The target is the mitochondrial 10 kDa heat shock protein from Bilateria.

Target sequence: IKFLPLFDRVLVERFTAETVTKGGIMLPEKSQGKVLQATVVAVGPGSVTQKGEIHPVSVKVGEKVLLPEYGGTKVILDDKDYFLFRDADILGKYVE

Starting antibody Fv, numbered sequentially along each chain: VH: QVQLVQSGGGLVQPGGSLRVSCAASGFTFSDFSMDWVRQAPGKGFEWVGRSKSKILNYTTEYAASVRGRFTISRHTSEDLLYLELNTVKTEDTAVYFCARFNFWGGSNKDNPDGFDIWGQGTMVTVSS VL: DIQMTQSPSSVSASVGDRVIITCRASQGINYNLAWYQQKPGRAPRLLIYDTSDLQSGVPSRFSGRGSGTEFTLTINSLQPEDFATYYCQQYNSKPFTFGGGTKVEIK

This is the structural model for those sequences.
């Protein structure tokens, strides 16, 4: 990985329509091109408390997550779109 | 044609209750976050809260100023959004707008991010 | 909560003038900023989203720029239909917050 998020930031790659279909998740016709699922690509060390302690992020590289319908920052790495979110703004992670 | 048509509103006494409604047409209601935003007379806007899209199970969120007093809900089969104002205060006096929040995260330049469709507004006056 | 501060609160301008409206966020909001136009007695109209992208049907005389905490809306050659109040709004973090508005009036 060539990018390391700072603090509590999490770098994700949104699912594509192809990725969602291959994963067995059916895209509703009306949400074509709108994907809230993503894979965690990199994580920051976490937030720093006032006492200098690190509160780690809640997700790990490789986990699937559900994103909010707002916010985030687009980051282009090697001509590919990635997104940064704060750990607290990620809505959840998928578990087996 | 995509539109939001509001109804309800009017005069209510402090401590009272009122429901305002928002009817959606021309788009798939379940795909969007549906929000309430208010504007006090002669003032700017304050976000009130939202009902999230179906993908997010229609769960609701509220601004701190109204949490515990207002309830947002949907009648999904009739494409209706509701705002129930309870225990109202004079500072709740405002025009209440329903608005569709569209979000693509910048991944589709042909689709907006933001409140792209607004209802006409519904005046709620809290006065004794 | 992220405070959004607009300036100026009002501006008097003539048709053909260039008008610049500034919006400052109390903390970074990346590019998650929209601009709205509101005429009296009407609902707001989305003009610009993602800082600089024009909503469908919005004339090219409107432009937006900025990032982080500092943003501007520019009207290049004001037209009679542009006299209105303009609001910025962030959608980076909840609660979503709006600037106080800038009223553009005919001189």
């Amino acid at each position: 990985i060539k990018f390391l998020p700072l603090f509590d930031r999490v770098l994700v790659e949104r699912f594509t329509a192809e990725t969602v279909t291959k994963g067995g998740i059916m895209l509703p016709e009306k949400s074509q091109g709108k994907v809230l699922q993503a894979t965690v690509v990199a994580v920051g060390p976490g937030s720093v408390t006032q006492k200098g302690e690190i509160h780690p992020v809640s997700v790990k590289v490789g986990e699937k997550v559900l994103l909010p319908e707002y916010g985030g920052t687009k980051v282009i790495l090697d001509d590919k779109d990635y997104f940064l979110f704060r750990d607290a703004d990620i809505l959840g992670k998928y578990v087996e | 044609q995509v539109q939001l048509v509001q109804s309800g509103g009017g005069l209510v006494q402090p401590g009272g209750s009122l429901r305002v409604s928002c009817a959606a047409s021309g788009f798939t209601f379940s795909d969007f976050s549906m929000d309430w935003v208010r504007q006090a007379p002669g003032k700017g806007f304050e976000w009130v809260g939202r009902s999230k899209s179906k993908i997010l199970n229609y769960t609701t969120e509220y601004a701190a100023s109204v949490r515990g007093r207002f309830t947002i809900s949907r009648h999904t089969s009739e494409d209706l959004l509701y705002l129930e104002l309870n225990t109202v205060k004079t500072e709740d006096t405002a025009v209440y707008f329903c608005a569709r929040f569209n979000f693509w995260g910048g991944s589709n330049k042909d689709n907006p991010d933001g409140f792209d469709i607004w209802g006409q507004g519904t005046m709620v006056t809290v006065s004794s | 909560d992220i405070q959004m501060t607009q300036s100026p609160s009002s501006v008097s301008a003539s048709v053909g003038d260039r008008v610049i409206i500034t919006c400052r966020a109390s903390q970074g909001i990346n590019y998650n900023l929209a601009w709205y136009q509101q005429k009296p007695g009407r609902a707001p109209r989305l003009l610009i989203y993602d800082t600089s992208d024009l909503q469908s049907g919005v004339p090219s005389r409107f432009s937006g720029r900025g990032s982080g905490t500092e943003f501007t809306l520019t009207i290049n050659s004001l037209q009679p239909e542009d006299f209105a109040t303009y609001y910025c709004q962030q959608y980076n973090s909840k609660p979503f917050t709006f600037g106080g508005g800038t009223k553009v009036e005919i001189k």

All structures here are computer models, and every effect on binding is a prediction from evaluating them, not a measurement.

## Variant 1

Q: Heavy-chain G105 in CDR-H3 grazes target R14 and F83, and light-chain S93 in CDR-L3 grazes target Y70. What does G105Y/S93F do?

A: It ranks lower than the start, which remains the working design. No reliable binding pose emerges. Either new ring may be too bulky for its site.

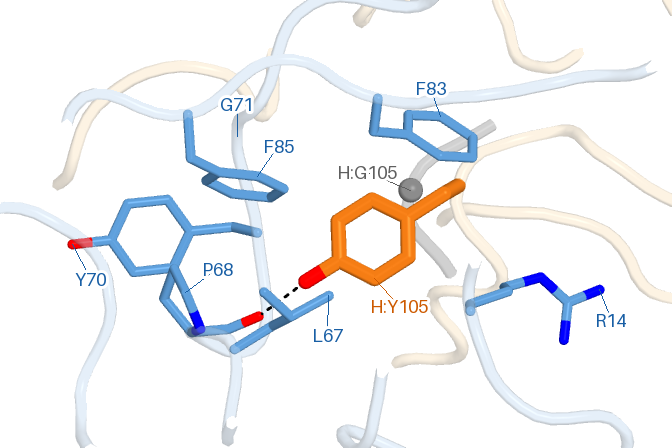
Heavy-chain G105Y near target R14 and F83, with the old side chain gray, the new one orange and target residues blue. Dashes in these pictures mark polar contacts in a single prediction; the description keeps to bonds found in a majority of the models.

## Variant 2

Q: Heavy-chain F103 in CDR-H3 rests against target E69 and Y70. How does F103W fare?

A: It is predicted to boost binding and becomes the working design. W103 keeps those contacts, adds target R14, L36, G71 and F85, and hydrogen-bonds to the G71 backbone. The larger ring probably fills spare room while supplying an NH donor that phenylalanine lacks.

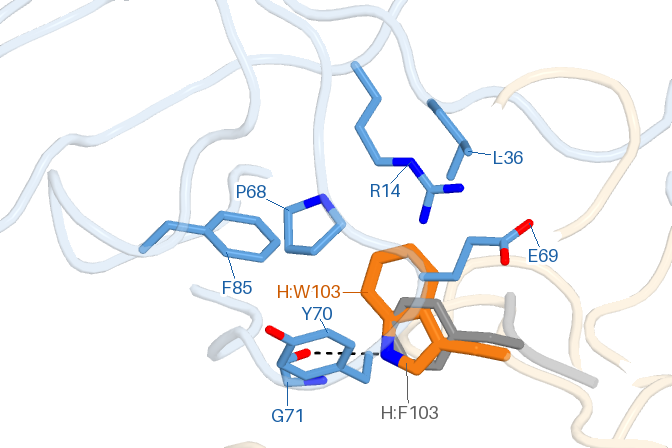
Heavy-chain F103W among target R14, L36, E69, Y70, G71 and F85.

## Variant 3

Q: Heavy-chain S107 in CDR-H3 lightly brushes target R14 and F83. Does S107N matter?

A: The ranking hardly moves, so S107 stays. N107 lies against target F83, but a small polar group probably gains little from an aromatic neighbor.

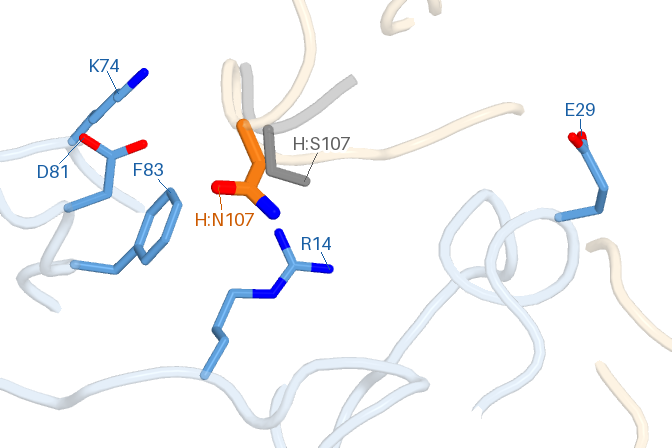
Heavy-chain S107N near target R14, D81 and F83.

## Variant 4

Q: Heavy-chain F101 in CDR-H3 and light-chain K94 in CDR-L3 both press against target Y70. What follows from F101N/K94L?

A: The pair is predicted to diminish binding and is dropped. L94 still meets Y70, whereas N101 only skims target K34 and E69. Heavy-chain R50 moves against Y70, and heavy-chain G106 loses its hydrogen bond to target K74. The missing aromatic ring is a plausible cause, though the substitutions are not separated.

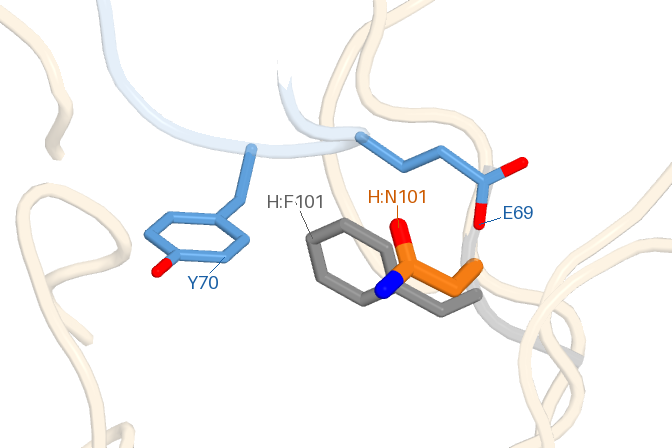
Heavy-chain F101N beside target E69 and Y70.

## Variant 5

Q: Heavy-chain N111 in CDR-H3 has no lasting contact with the target. What about N111W?

A: Predicted binding is essentially unchanged, and N111 is kept. The tryptophan just reaches target K30, apparently too far out to bury much surface.

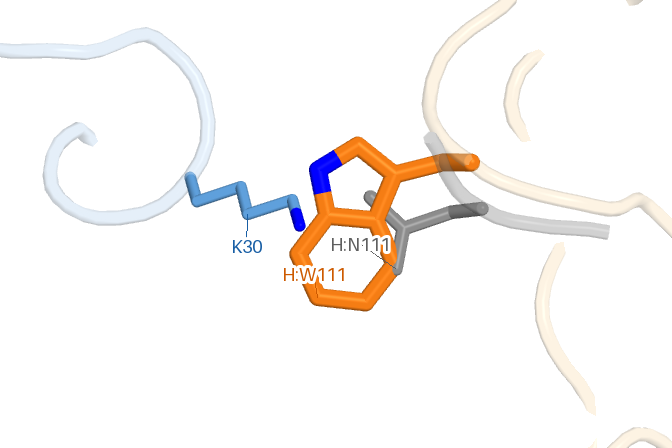
Heavy-chain N111W near target K30.

## Variant 6

Q: Heavy-chain W103 nestles among target R14, L36, E69, Y70, G71 and F85. Light-chain N32 in CDR-L1 touches target G71 and hydrogen-bonds to the G72 backbone. Where does W103F/N32Q rank?

A: Far lower, so the working design stands. The complex cannot be modelled with confidence. Undoing the earlier tryptophan gain probably costs something, and the longer glutamine may add to the loss.

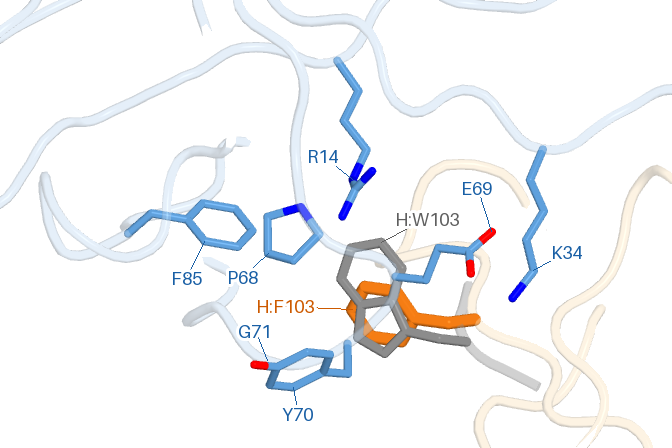
Heavy-chain W103F with target R14, E69, Y70, G71 and F85.

## Variant 7

Q: Heavy-chain S33 in CDR-H1 grazes target E69, while light-chain N30 in CDR-L1 touches and hydrogen-bonds to target T73. What does S33Y/N30R bring?

A: It is predicted to diminish binding sharply and is set aside. No dependable pose is found. Tyrosine may crowd E69, or arginine may fit poorly near target K74, which shares its charge.

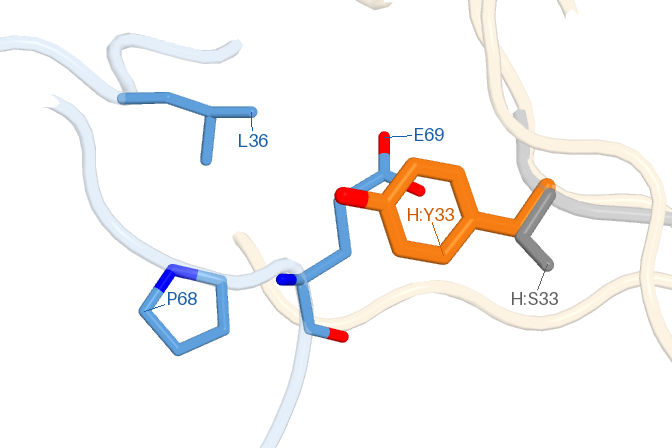
Heavy-chain S33Y, laid onto the earlier design's pose, near target L36, P68 and E69.

## Variant 8

Q: Light-chain N30 hydrogen-bonds to target T73, and light-chain Y91 in CDR-L3 bonds backbone to backbone with target G71. How does N30M/Y91A compare?

A: It ranks about level and is not adopted. M30 gives up the hydrogen bond and only brushes target G72, T73 and L84. A91 keeps the G71 bond, which needs no particular side chain. Neither original side chain seems essential here.

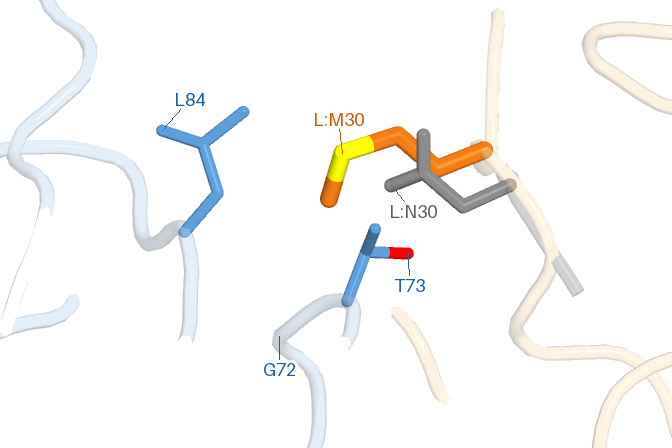
Light-chain N30M beside target G72, T73 and L84.

## Variant 9

Q: Light-chain F96 in CDR-L3 sits against target Y70. What is the effect of F96V?

A: It ranks lower, and F96 stays. Valine is probably too short to reach Y70, and makes no consistent target contact. The heavy chain gains contacts with target Q32 and G33 but loses those with L36, along with the bond from heavy-chain S53 to target E69. This suggests F96 helps orient the whole antibody.

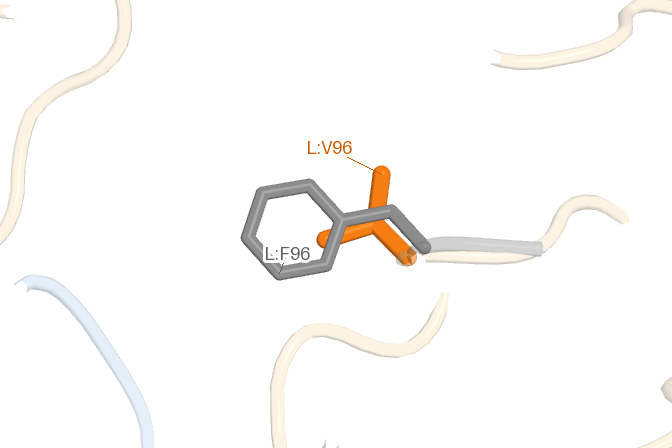
Light-chain F96V, with the old binder laid onto the new pose and no target residue close enough to draw.

## Variant 10

Q: Light-chain N32 lies against target G71 and bonds to the G72 backbone. What does N32Q do alone?

A: It is predicted to diminish binding, so N32 is retained. The model yields no trustworthy pose. Glutamine offers the same amide one carbon farther out, which likely overshoots this close backbone contact.

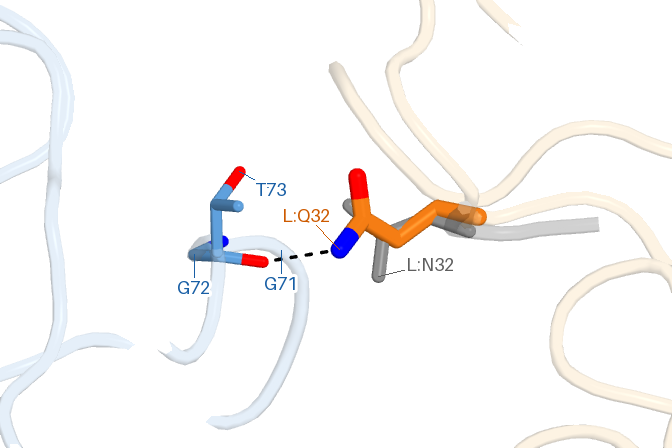
Light-chain N32Q next to target G71, G72 and T73.

## Variant 11

Q: Heavy-chain S53 in CDR-H2 hydrogen-bonds to target E69 through both backbone and side chain, and heavy-chain S107 skims target R14 and F83. How does S53T/S107T fare?

A: The pair ranks lower and is discarded. T107 meets F83. T53 keeps the side-chain bond to E69 but loses the backbone one. Heavy-chain S33 gains a bond to E69, while heavy-chain I55 leaves target L36. The methyl at 53 may displace CDR-H2, though T107 could also contribute.

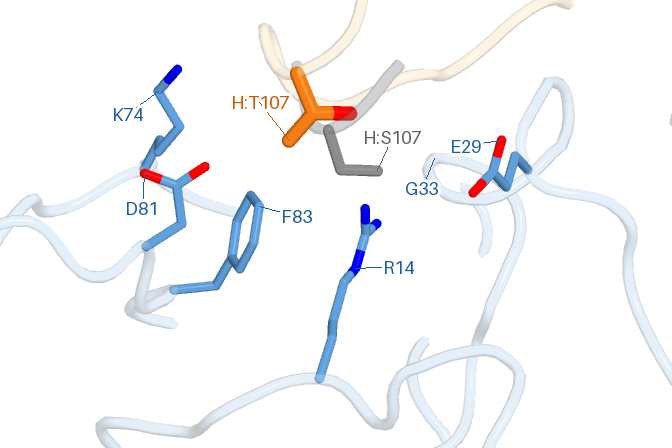
Heavy-chain S107T near target R14, K74, D81 and F83.

## Variant 12

Q: Heavy-chain G105 makes glancing contact with target R14, K74 and F83. What happens with G105P?

A: Predicted binding holds steady, and G105 remains. P105 lies against R14 and F83, and its backbone bonds to R14. Heavy-chain S107 gains bonds to target D81, but heavy-chain W104 and G106 lose theirs to target R14 and K74, respectively. The gains and losses appear to cancel.

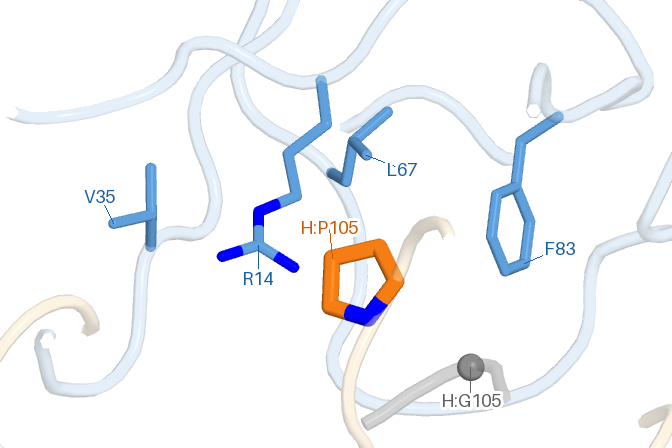
Heavy-chain G105P with target R14, V35, L67 and F83.

## Variant 13

Q: Heavy-chain D110 in CDR-H3 has no regular partner on the target. Does D110L change anything?

A: The ranking is much the same, so it is not carried forward. L110 reaches target E29, while heavy-chain W103 loses touch with target R14. Leucine probably gains little beside a charged residue.

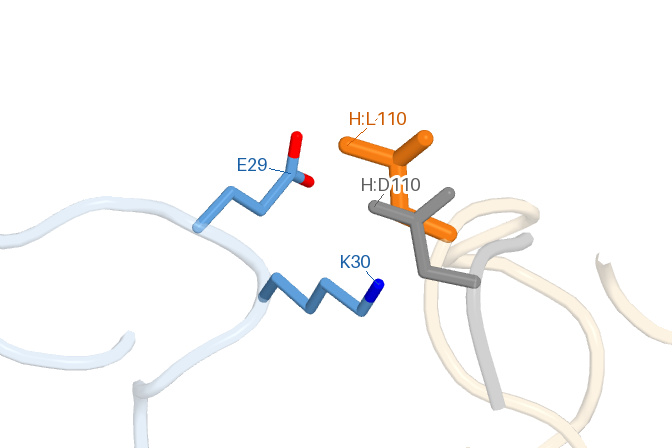
Heavy-chain D110L near target E29 and K30.

## Variant 14

Q: Heavy-chain K52 in CDR-H2 grazes target E69, and heavy-chain D113 in CDR-H3 makes no persistent target contact. What comes of K52A/D113V?

A: It is predicted to boost binding greatly and becomes the working design. A52 still only grazes E69, and V113 stays clear of the target. Elsewhere in the heavy chain, I55 gains target K34, W103 gains target F83, and W104 shifts from target G33 and K34 to K74, which loses its bond to heavy-chain G106. Direct contacts at the substituted positions do not explain the gain. Removing the charges may let the loops settle differently, but neither substitution can be credited alone.

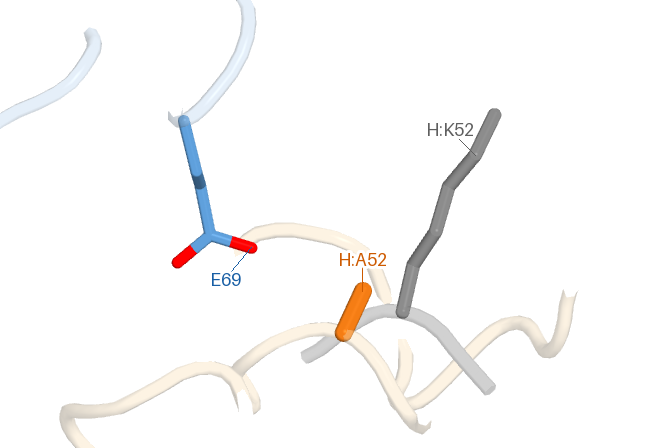
Heavy-chain K52A beside target E69.

## Variant 15

Q: Heavy-chain L56 in CDR-H2 fits against target L36, L66, E69 and L91, and light-chain Y91 shares a backbone bond with target G71. Where does L56I/Y91S land?

A: It ranks far lower and is rejected. No convincing pose forms. Since alanine was tolerated at light-chain 91 in variant 8, suspicion falls on I56, whose branch near the backbone may not suit this leucine-rich patch. The pair leaves that unproven.

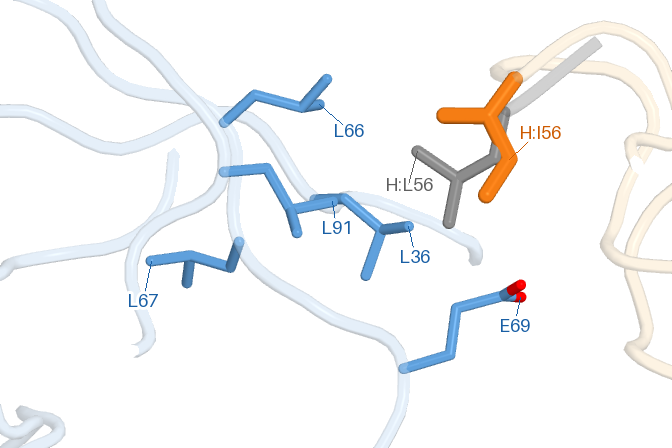
Heavy-chain L56I, laid onto the earlier design's pose, among target L36, L66, E69 and L91.

## Variant 16

Q: Heavy-chain S33 lightly touches target E69, and light-chain F96 rests on target Y70. What does S33D/F96Y do?

A: It is predicted to diminish binding severely, so the working design is kept. The antibody cannot be placed reliably. Aspartate may repel E69, or the added hydroxyl at 96 may lack room.

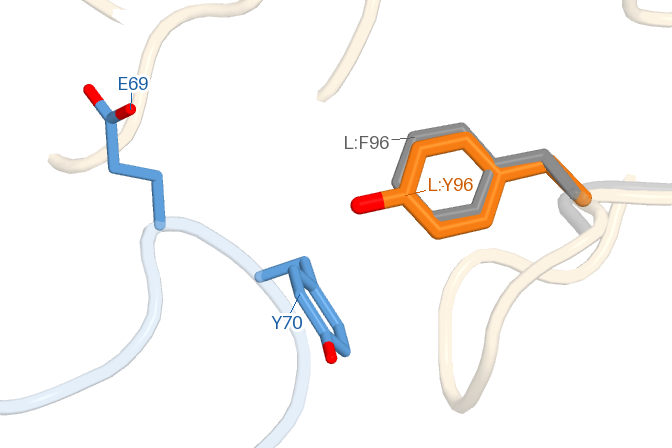
Light-chain F96Y, laid onto the earlier design's pose, beside target E69 and Y70.

## Variant 17

Q: In the working design, light-chain N30 now only brushes target T73. How does N30S compare?

A: The two rank about equally, and N30 stays. S30 hydrogen-bonds to T73, but as in variant 8, that bond seems worth little, perhaps because water can replace it.

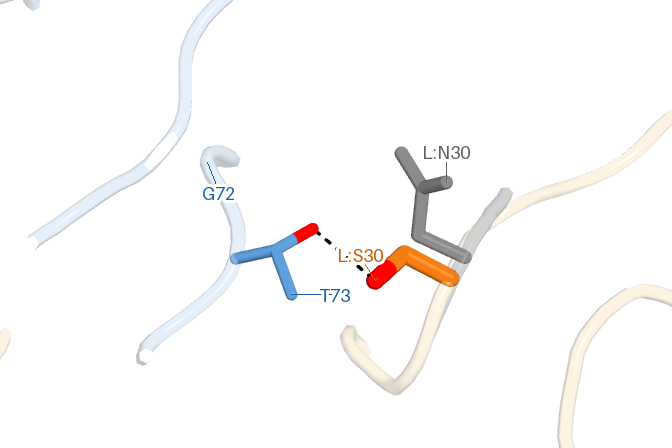
Light-chain N30S next to target G72 and T73.

## Variant 18

Q: Heavy-chain F101 leans on target Y70. What is the effect of F101H?

A: It ranks far lower, and F101 is retained. H101 only skims target E69 and Y70, and heavy-chain W103 loses target F83. Like asparagine earlier, histidine is smaller and more polar than phenylalanine, and probably covers Y70 poorly.

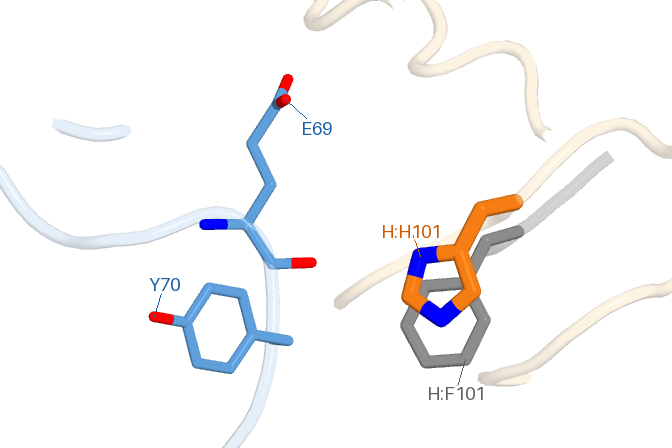
Heavy-chain F101H beside target E69 and Y70.

## The final design

The best design is variant 14, carrying heavy-chain K52A/F103W/D113V. It ranks far higher than the start, and its interface is modelled with moderate confidence.

Final sequence: VH: QVQLVQSGGGLVQPGGSLRVSCAASGFTFSDFSMDWVRQAPGKGFEWVGRSASKILNYTTEYAASVRGRFTISRHTSEDLLYLELNTVKTEDTAVYFCARFNWWGGSNKDNPVGFDIWGQGTMVTVSS VL: DIQMTQSPSSVSASVGDRVIITCRASQGINYNLAWYQQKPGRAPRLLIYDTSDLQSGVPSRFSGRGSGTEFTLTINSLQPEDFATYYCQQYNSKPFTFGGGTKVEIK

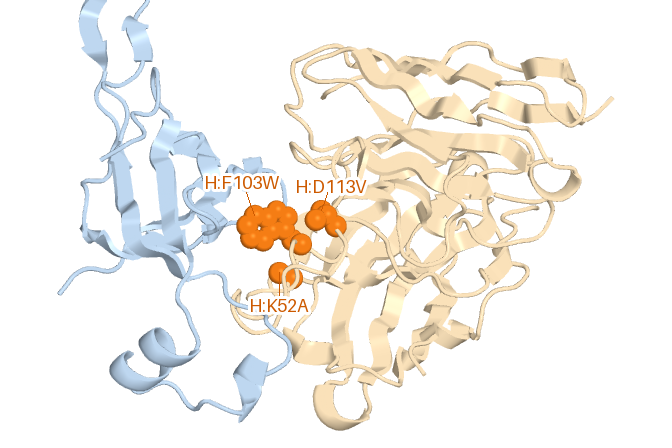
The whole final complex, with the target pale blue, the binder pale orange and side chains that differ from the start as orange spheres.

## What this target wants

The predictions favor a binder built around the target loop from E69 to G72. Target Y70 wants nonpolar aromatic neighbors, supplied by heavy-chain F101 and light-chain F96. Heavy-chain 103 favors tryptophan, which spans target R14, L36, F83 and F85 and bonds to the G71 backbone. Short polar residues suit the close hydrogen bonds: light-chain N32 to target G72 and, less certainly, heavy-chain S53 to target E69. Heavy-chain L56 appears to fit the target's leucine patch, while light-chain 91 contributes through its backbone. Heavy-chain A52 and V113 are favored as a pair.

The predictions argue against polar replacements at heavy-chain 101, a smaller residue at light-chain 96 and a longer one at light-chain 32. Bulk or negative charge at heavy-chain 33 is suspect, though tested only in pairs. New contacts at heavy-chain 105, 107, 110 and 111 or light-chain 30 bring no predicted gain.